Binder mutations at an acidic, aromatic site on a Leucobacter phosphatase

How do you cover a surface that mixes exposed aromatic rings with carboxylates? Burying a ring is usually favorable, but stripping water from a charged group costs energy. That is the problem at this site on a protein-tyrosine-phosphatase from Leucobacter, which faces a 72-residue minibinder with two helices joined by a loop. Every structure and every effect on binding described here comes from computation, not from an experiment.

Target sequence: MAGSTTGAAVAAPLRVCFVCTGNICRSPMADVVFRALAERAGSGDRFAVTSRGTGDWHVGQQADARGRDAMRRAGYDGEAHRAAQLSDADIAGNDLLVALDRGHVDALRERGADPDRIVLLTEFDPEHPEDPDVFDPYYSEQPVYDRVLAQVERSCAVLLERLSARDAAGSAGPA

Starting binder: QRRERLSRRARRRRIREIIEILQRIDSDYEVLEAYTQSPKYRGVKWLQRELEMIRRRREENVEELAELLAQQ

Predicted structure:
Amino acid sequence: MAGSTTGAAVAAPLRVCFVCTGNICRSPMADVVFRALAERAGSGDRFAVTSRGTGDWHVGQQADARGRDAMRRAGYDGEAHRAAQLSDADIAGNDLLVALDRGHVDALRERGADPDRIVLLTEFDPEHPEDPDVFDPYYSEQPVYDRVLAQVERSCAVLLERLSARDAAGSAGPA
Amino acid sequence: QRRERLSRRARRRRIREIIEILQRIDSDYEVLEAYTQSPKYRGVKWLQRELEMIRRRREENVEELAELLAQQ
């Protein structure tokens, strides 16, 4: 049966953008990790994952070498990342804007992002940290990068689970 | 707990690390502060908050440095 199931058969992916300041430490980790977890779960095609920085002074740079090393040792490949600045098109075009800390939440709101599309990454951290900000490891040594990556990993795993469940409920029959 | 007794060699290494961190913070602060004077970033609140956060990180490092120097 040759049906014209355009759009419905090829549902647009959910667009998820991770946001931090420079887009070289925290948000690249989240981008790479979330994408890898979605691929491993067989749902890579369901998500369009990006990351951006509120500032532009690192645009074009790779992720920080210490973060790339942490990711590599944990089984991820962050070598392809290039820093990019958050644009108005990113704000309007993403279904979810995932802030790495409360300052990034504020920056998104100041840029006019829909508050219903903004979440803080640590809302999904199953360890329920007292500090809801993902610590900026830039002025720290390698062990801090490793701890930040671990927090990003567990938070992204829960985020993926939540987004996958919402998508299934919205498109599937009775559960 | 952050409090941990360090050997003399580990203390000296940590002091050197903190000094390098403070130099990087001060350099970055100067650059970002100059950005606040540019047309693109003048009056941008999130950048002001970033400078405040960097200033706080500086204070924390200065405090750790003072504690380590007091152990000499």
């Amino acid at each position: 049966m040759a049906g014209s199931t355009t759009g419905a058969a090829v549902a647009a992916p959910l667009r998820v953008c991770f946001v931090c300041t420079g887009n070289i430490c925290r948000s690249p980790m989240a981008d790479v990790v979330f994408r890898a977890l979605a691929e491993r779960a067989g749902s890579g095609d369901r998500f369009a994952v990006t990351s951006r920085g509120t500032g532009d002074w690192h645009v074009g740079q790779q992720a920080d070498a210490r973060g790339r090393d942490a990711m590599r040792r944990a089984g991820y490949d962050g070598e392809a990342h290039r820093a990019a600045q958050l644009s108005d098109a990113d704000i309007a075009g993403n279904d979810l804007l995932v802030a790495l800390d409360r300052g990034h939440v504020d920056a998104l709101r100041e840029r006019g992002a829909d508050p219903d599309r903004i979440v803080l990454l640590t809302e999904f951290d199953p360890e329920h940290p007292e500090d809801p900000d993902v610590f900026d490891p830039y002025y720290s040594e390698q062990p801090v990068y490793d701890r930040v990556l671990a927090q990003v990993e567990r938070s992204c795993a829960v985020l993926l689970e939540r987004l996958s469940a919402r998508d299934a409920a919205g498109s599937a029959g009775p559960a | 707990q952050r409090r941990e007794r360090l050997s003399r060699r580990a203390r000296r290494r940590r002091i050197r690390e903190i000094i390098e961190i403070l130099q990087r913070i001060d350099s970055d602060y100067e650059v970002l502060e100059a950005y606040t004077q540019s047309p693109k970033y003048r009056g941008v609140k999130w950048l002001q908050r970033e400078l405040e956060m960097i200033r706080r990180r500086r204070e924390e490092n200065v405090e750790e440095l003072a504690e380590l120097l007091a152990q000499q």

Each design adds one binder mutation to the baseline, meaning the best design so far.

1. R49Y replaces an arginine on binder helix 2 that forms salt bridges with target D106 and E110. The predicted effect on the binder's hold is a large loosening, so the starting sequence remains the baseline. The variant cannot be placed reliably on the target, leaving its contacts unknown. A likely cause is that neutral tyrosine cannot supply the charge pairing that arginine does.

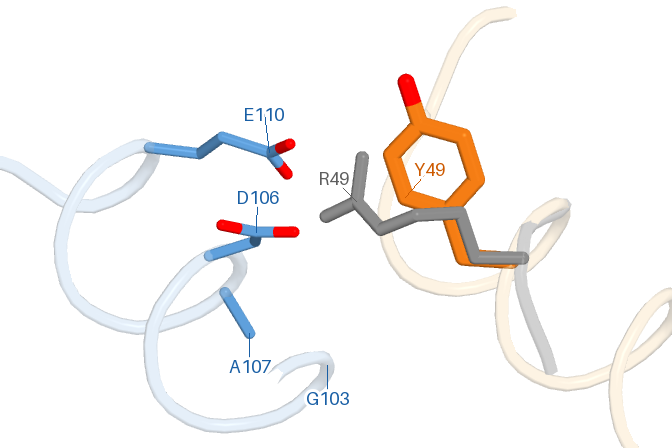
R49Y is laid onto the baseline pose near target D106 and E110, with the old side chain gray, the new one orange and target residues blue. Each close-up shows one of several predicted models, with close polar atoms joined by dashes; the discussion ignores those that don't recur across predictions.

2. I21F puts a ring on helix 1 where isoleucine rests against target Y139. Predicted affinity is badly compromised, and I21 stays. The phenylalanine lies against target E141 instead of Y139, and binder E17 loses its packing with E141. The larger ring probably does not fit the space beside Y139.

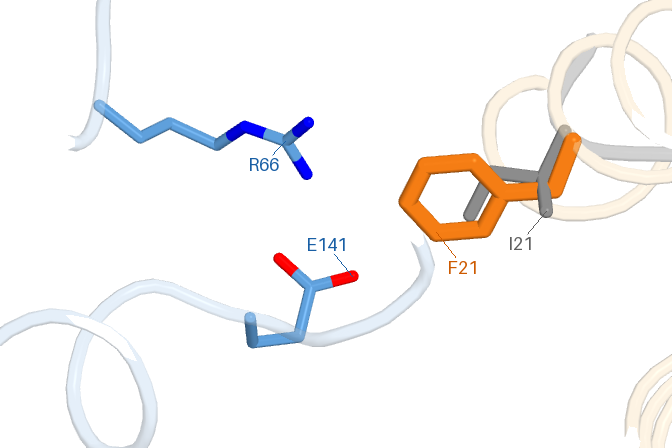
I21F is shown near target R66 and E141, with the old binder laid onto the new pose.

3. I21E gives that same neighbor of target Y139 a carboxylate. Swap it in and the binder ends up much weaker in the prediction, so the baseline is unchanged. There is no trustworthy pose to inspect, but an acid would plausibly sacrifice nonpolar contact and repel target E141. Taken with I21F, this suggests the position needs both hydrophobicity and a suitable shape.

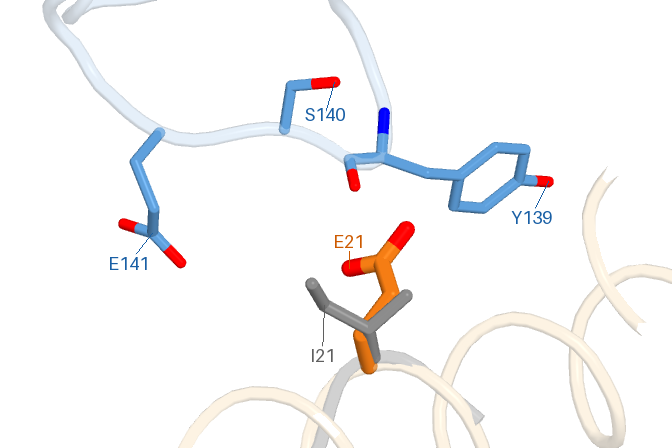
I21E is laid onto the baseline pose beside target Y139, S140 and E141.

4. N61L changes a helix 2 asparagine that has no consistent contact with the target. When it comes to this mutation, predicted binding gets better, and it becomes the baseline. L61 only grazes target Y139, but binder I54 now packs against that ring, and binder R57 moves its hydrogen bond from the backbone of target D136 to that of Y139. Binder K45 slips away from target E110. The benefit may come more from helix 2 settling around Y139 than from the leucine's own contact.

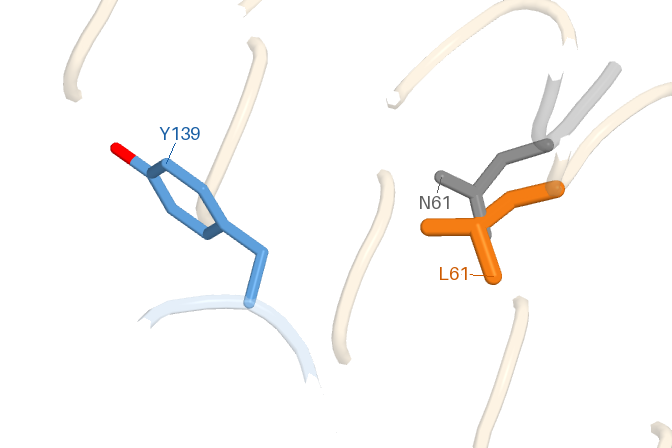
N61L is shown with target Y139.

5. W46T shrinks a helix 2 tryptophan that spans target T54, G55, W57 and A107. The modelled hold on the target is looser, so W46 is kept. Threonine reaches only T54. Although binder E50 gains contact with target W57, binder Y35 loses it, and the loop gives up hydrogen bonds from K40 to target Q85 and from Y41 to the backbone of target D56. The indole seems both to fill this patch and to position its neighbors.

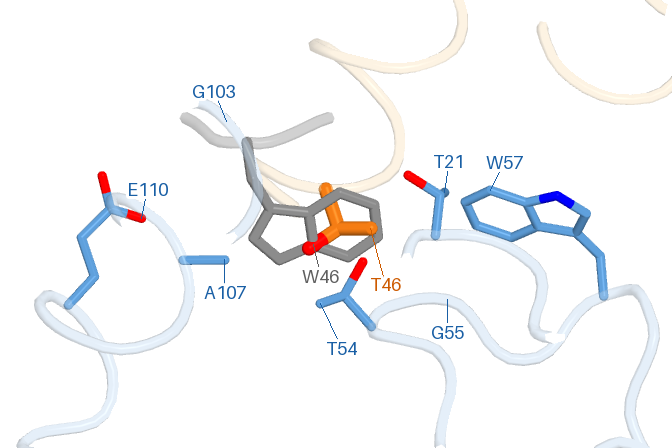
W46T is shown among target T54, G55, W57 and A107.

6. M53K replaces a helix 2 methionine that just brushes target D101. Computed affinity is improved, and K53 joins L61 in the baseline. The lysine forms a salt bridge with D101, which probably explains the gain: it offers a similarly long, flexible chain with a complementary charge at its tip. Binder E50 also ends up near D101, but any repulsion is apparently outweighed.

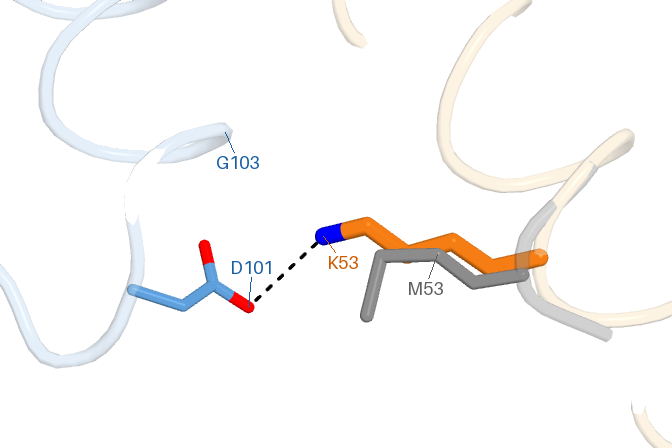
M53K is shown with target D101 and G103.

7. W46H tries a smaller, more polar ring in place of the indole lying over target T54, G55, W57 and A107. With histidine swapped in, the design is predicted to be a far weaker binder and is dropped. H46 hydrogen-bonds to target T54 and touches G103 and A107, but no longer reaches G55 or W57. Binder Y41 picks up G55, while binder R49 loses its salt bridge to target E110 and binder E50 its hydrogen bond to target T21. As with threonine, the likely problem is lost coverage that unsettles nearby contacts.

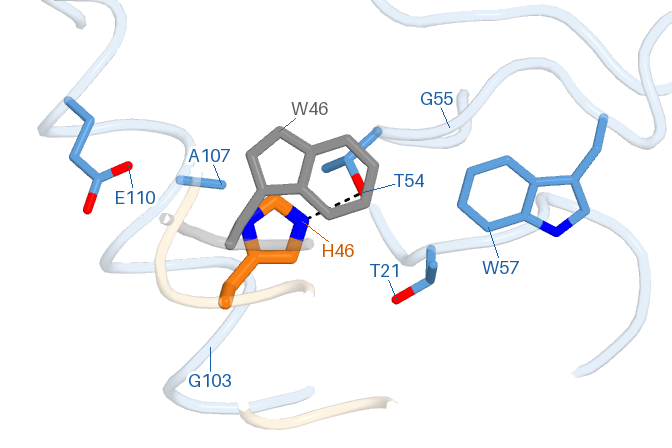
W46H is shown among target T54, G55, W57, G103 and A107.

8. Y35L exchanges a helix 1 tyrosine that leans on target W57 for an aliphatic residue. Here, predicted binding stays about where it was, and the baseline keeps Y35. Leucine touches W57 too, which suggests that nonpolar surface is enough at this position, with no particular need for a ring or hydroxyl.

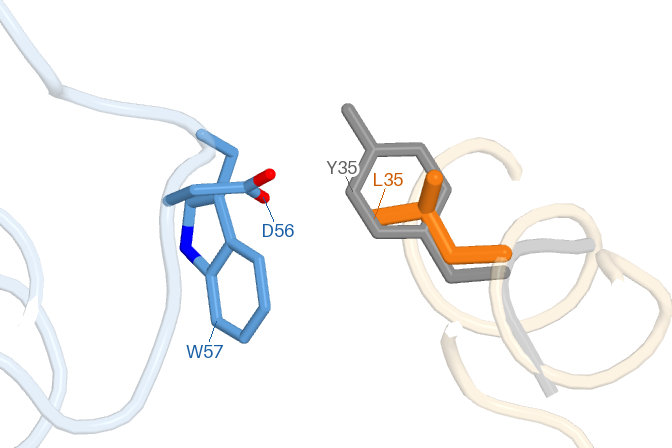
Y35L is shown beside target D56 and W57.

9. K40A trims a loop lysine that makes a salt bridge with target D56 and a hydrogen bond with target Q85. The expected effect is a looser hold, so K40 remains. Alanine has no lasting contact with the target. Since other contacts are unchanged, the missing polar interactions are the simplest explanation.

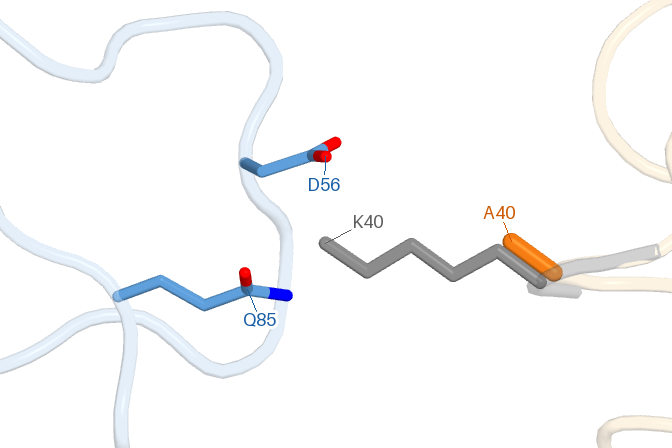
K40A is shown with target D56 and Q85.

10. K45Y alters a helix 2 lysine whose packing against target E110 comes and goes between models. Affinity is predicted to be compromised, and the mutation is not kept. Tyrosine also lies against E110, but binder R49 loses its salt bridge to that residue. The ring may disturb this pairing, and removing a positive charge beside an acidic patch could add to the cost.

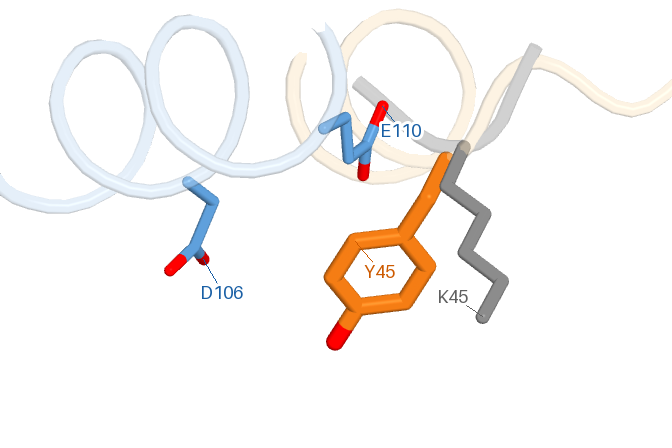
K45Y is shown near target D106 and E110.

11. K53V puts a short, branched side chain in place of the lysine paired with target D101. Swap in valine and the modelled binder ends up weaker, so K53 stays. The salt bridge disappears, and no stable contact replaces it. Both methionine and valine rank below lysine, pointing to a need for positive charge with enough reach.

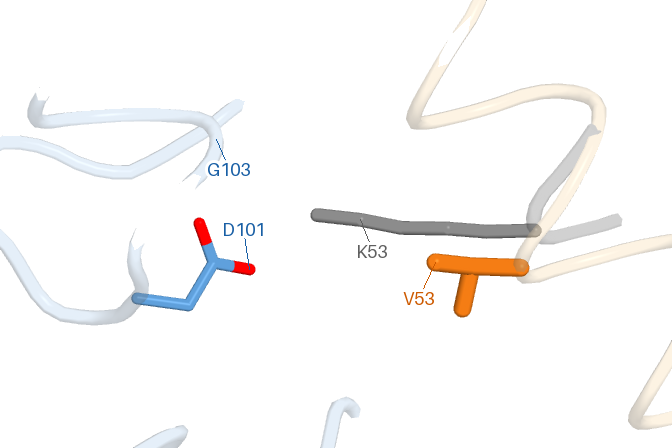
K53V is shown with target D101 and G103.

12. E50Y replaces a helix 2 glutamate that hydrogen-bonds to target T21 but sits near the like charges of target D101 and D136. As for computed binding, it is essentially unmoved, and E50 is retained. Tyrosine packs against target T21 and W57 without the hydrogen bond. Less repulsion and extra packing may roughly cancel the loss of that bond.

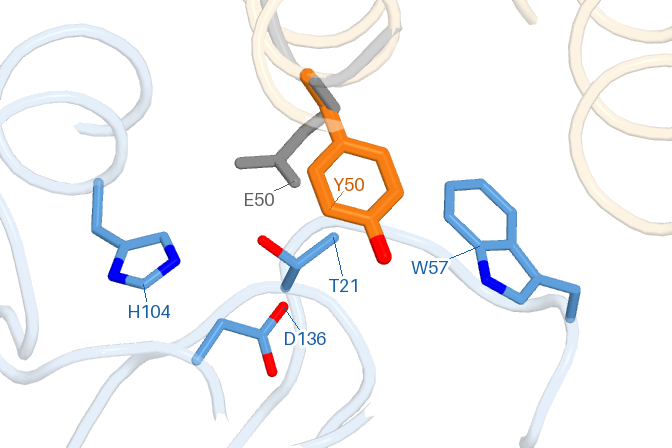
E50Y is shown among target T21, W57, H104 and D136.

13. E17A removes a helix 1 glutamate that lies against another acid, target E141. The predicted hold is tighter, and A17 enters the baseline alongside K53 and L61. Alanine still touches E141, binder R14 now forms a salt bridge with it, and binder I21 adds contact with target S140. Deleting the carboxylate probably relieves repulsion and frees E141 to pair with the arginine.

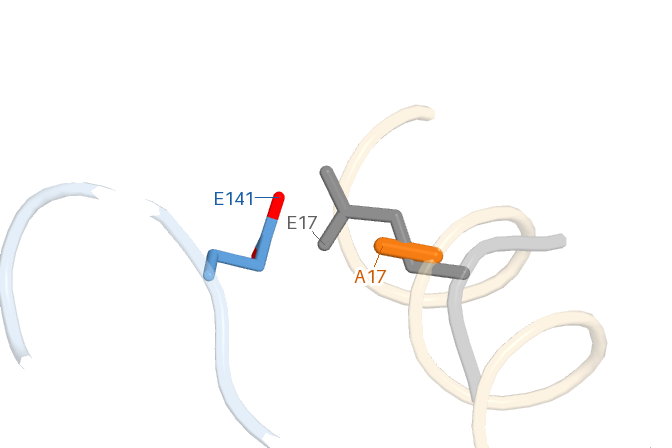
E17A is shown beside target E141.

14. R14N turns the helix 1 arginine paired with target E141 into a shorter, neutral amide. Modelled affinity is compromised, so the baseline keeps R14. Asparagine makes no persistent target contact, and binder A17 also loses touch with E141. This supports the idea that the salt bridge helps hold this stretch of helix against the target.

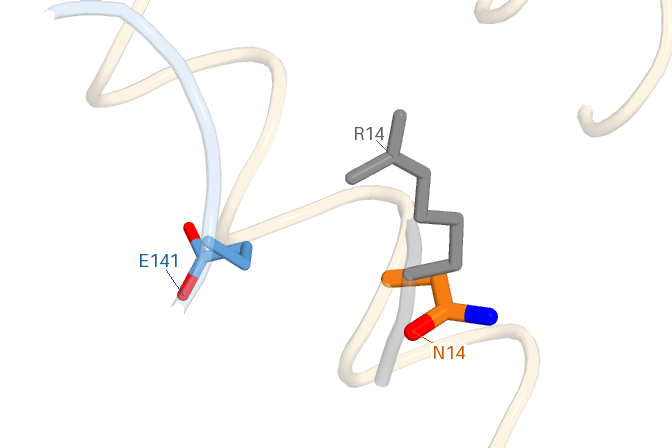
R14N is shown with target E141.

15. R24L replaces a helix 1 arginine that in this baseline lies along target Y138 and Y139. Put leucine there and the design is expected to bind much like the baseline, which stays as it is. Leucine contacts the same rings, while binder K45 gains packing with target E110 and binder R57 with target Y139, to no clear benefit. R24 probably contributes through its nonpolar surface more than its charge.

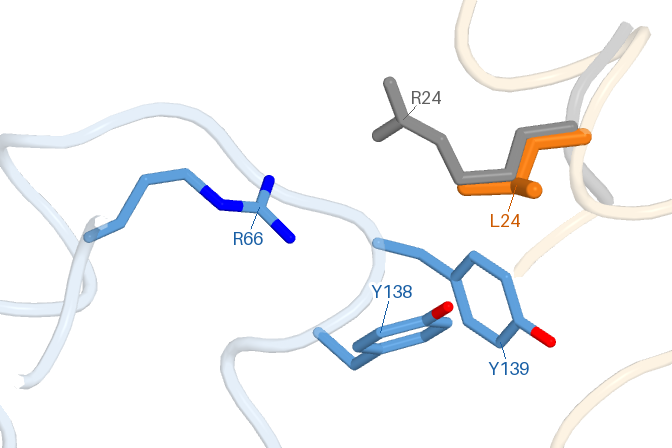
R24L is shown near target R66, Y138 and Y139.

The best design overall is design 13, which carries E17A, M53K and N61L. It is predicted to bind far better than the start, and its interface is modelled with confidence.

Final binder: QRRERLSRRARRRRIRAIIEILQRIDSDYEVLEAYTQSPKYRGVKWLQRELEKIRRRREELVEELAELLAQQ

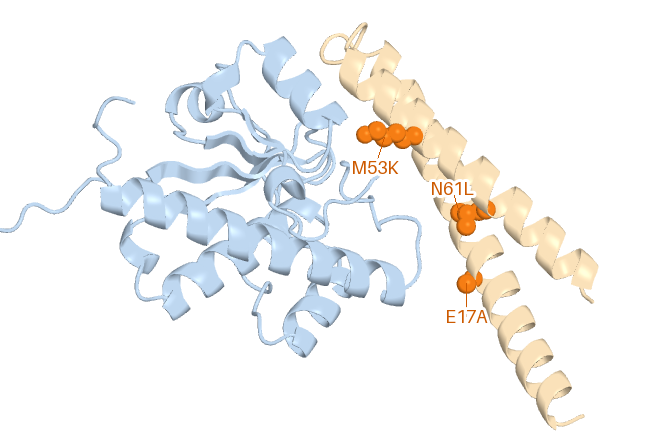
The final complex is shown with the target pale blue, the binder pale orange and the side chains that differ from the start as orange spheres.

So what does this target want? Around its aromatic residues, the predictions favor well-fitted nonpolar cover. Binder W46 spans target T54, G55, W57 and A107, and neither smaller replacement matches it. Binder L32, Y35, Y41 and L47 also meet W57. Target Y139 is surrounded by binder I21, R24, I25 and I54, with a hydrogen bond from binder D28 and leucine preferred over asparagine at nearby position 61. Positions 24 and 35 accept leucine, while the contacting residues that are never mutated have only the modelled structure to support them.

Around the target's acids, the predictions favor long, positive side chains: binder R14 for target E141, K40 for D56, R49 for the D106 and E110 patch, and K53 for D101. They also prefer small, neutral alanine to glutamate at binder position 17, though removing an acid is no automatic gain, as the tie between glutamate and tyrosine at 50 shows. They argue against neutralizing those positive partners, shrinking W46, placing tyrosine at 45, or putting a bulky ring or an acid at 21.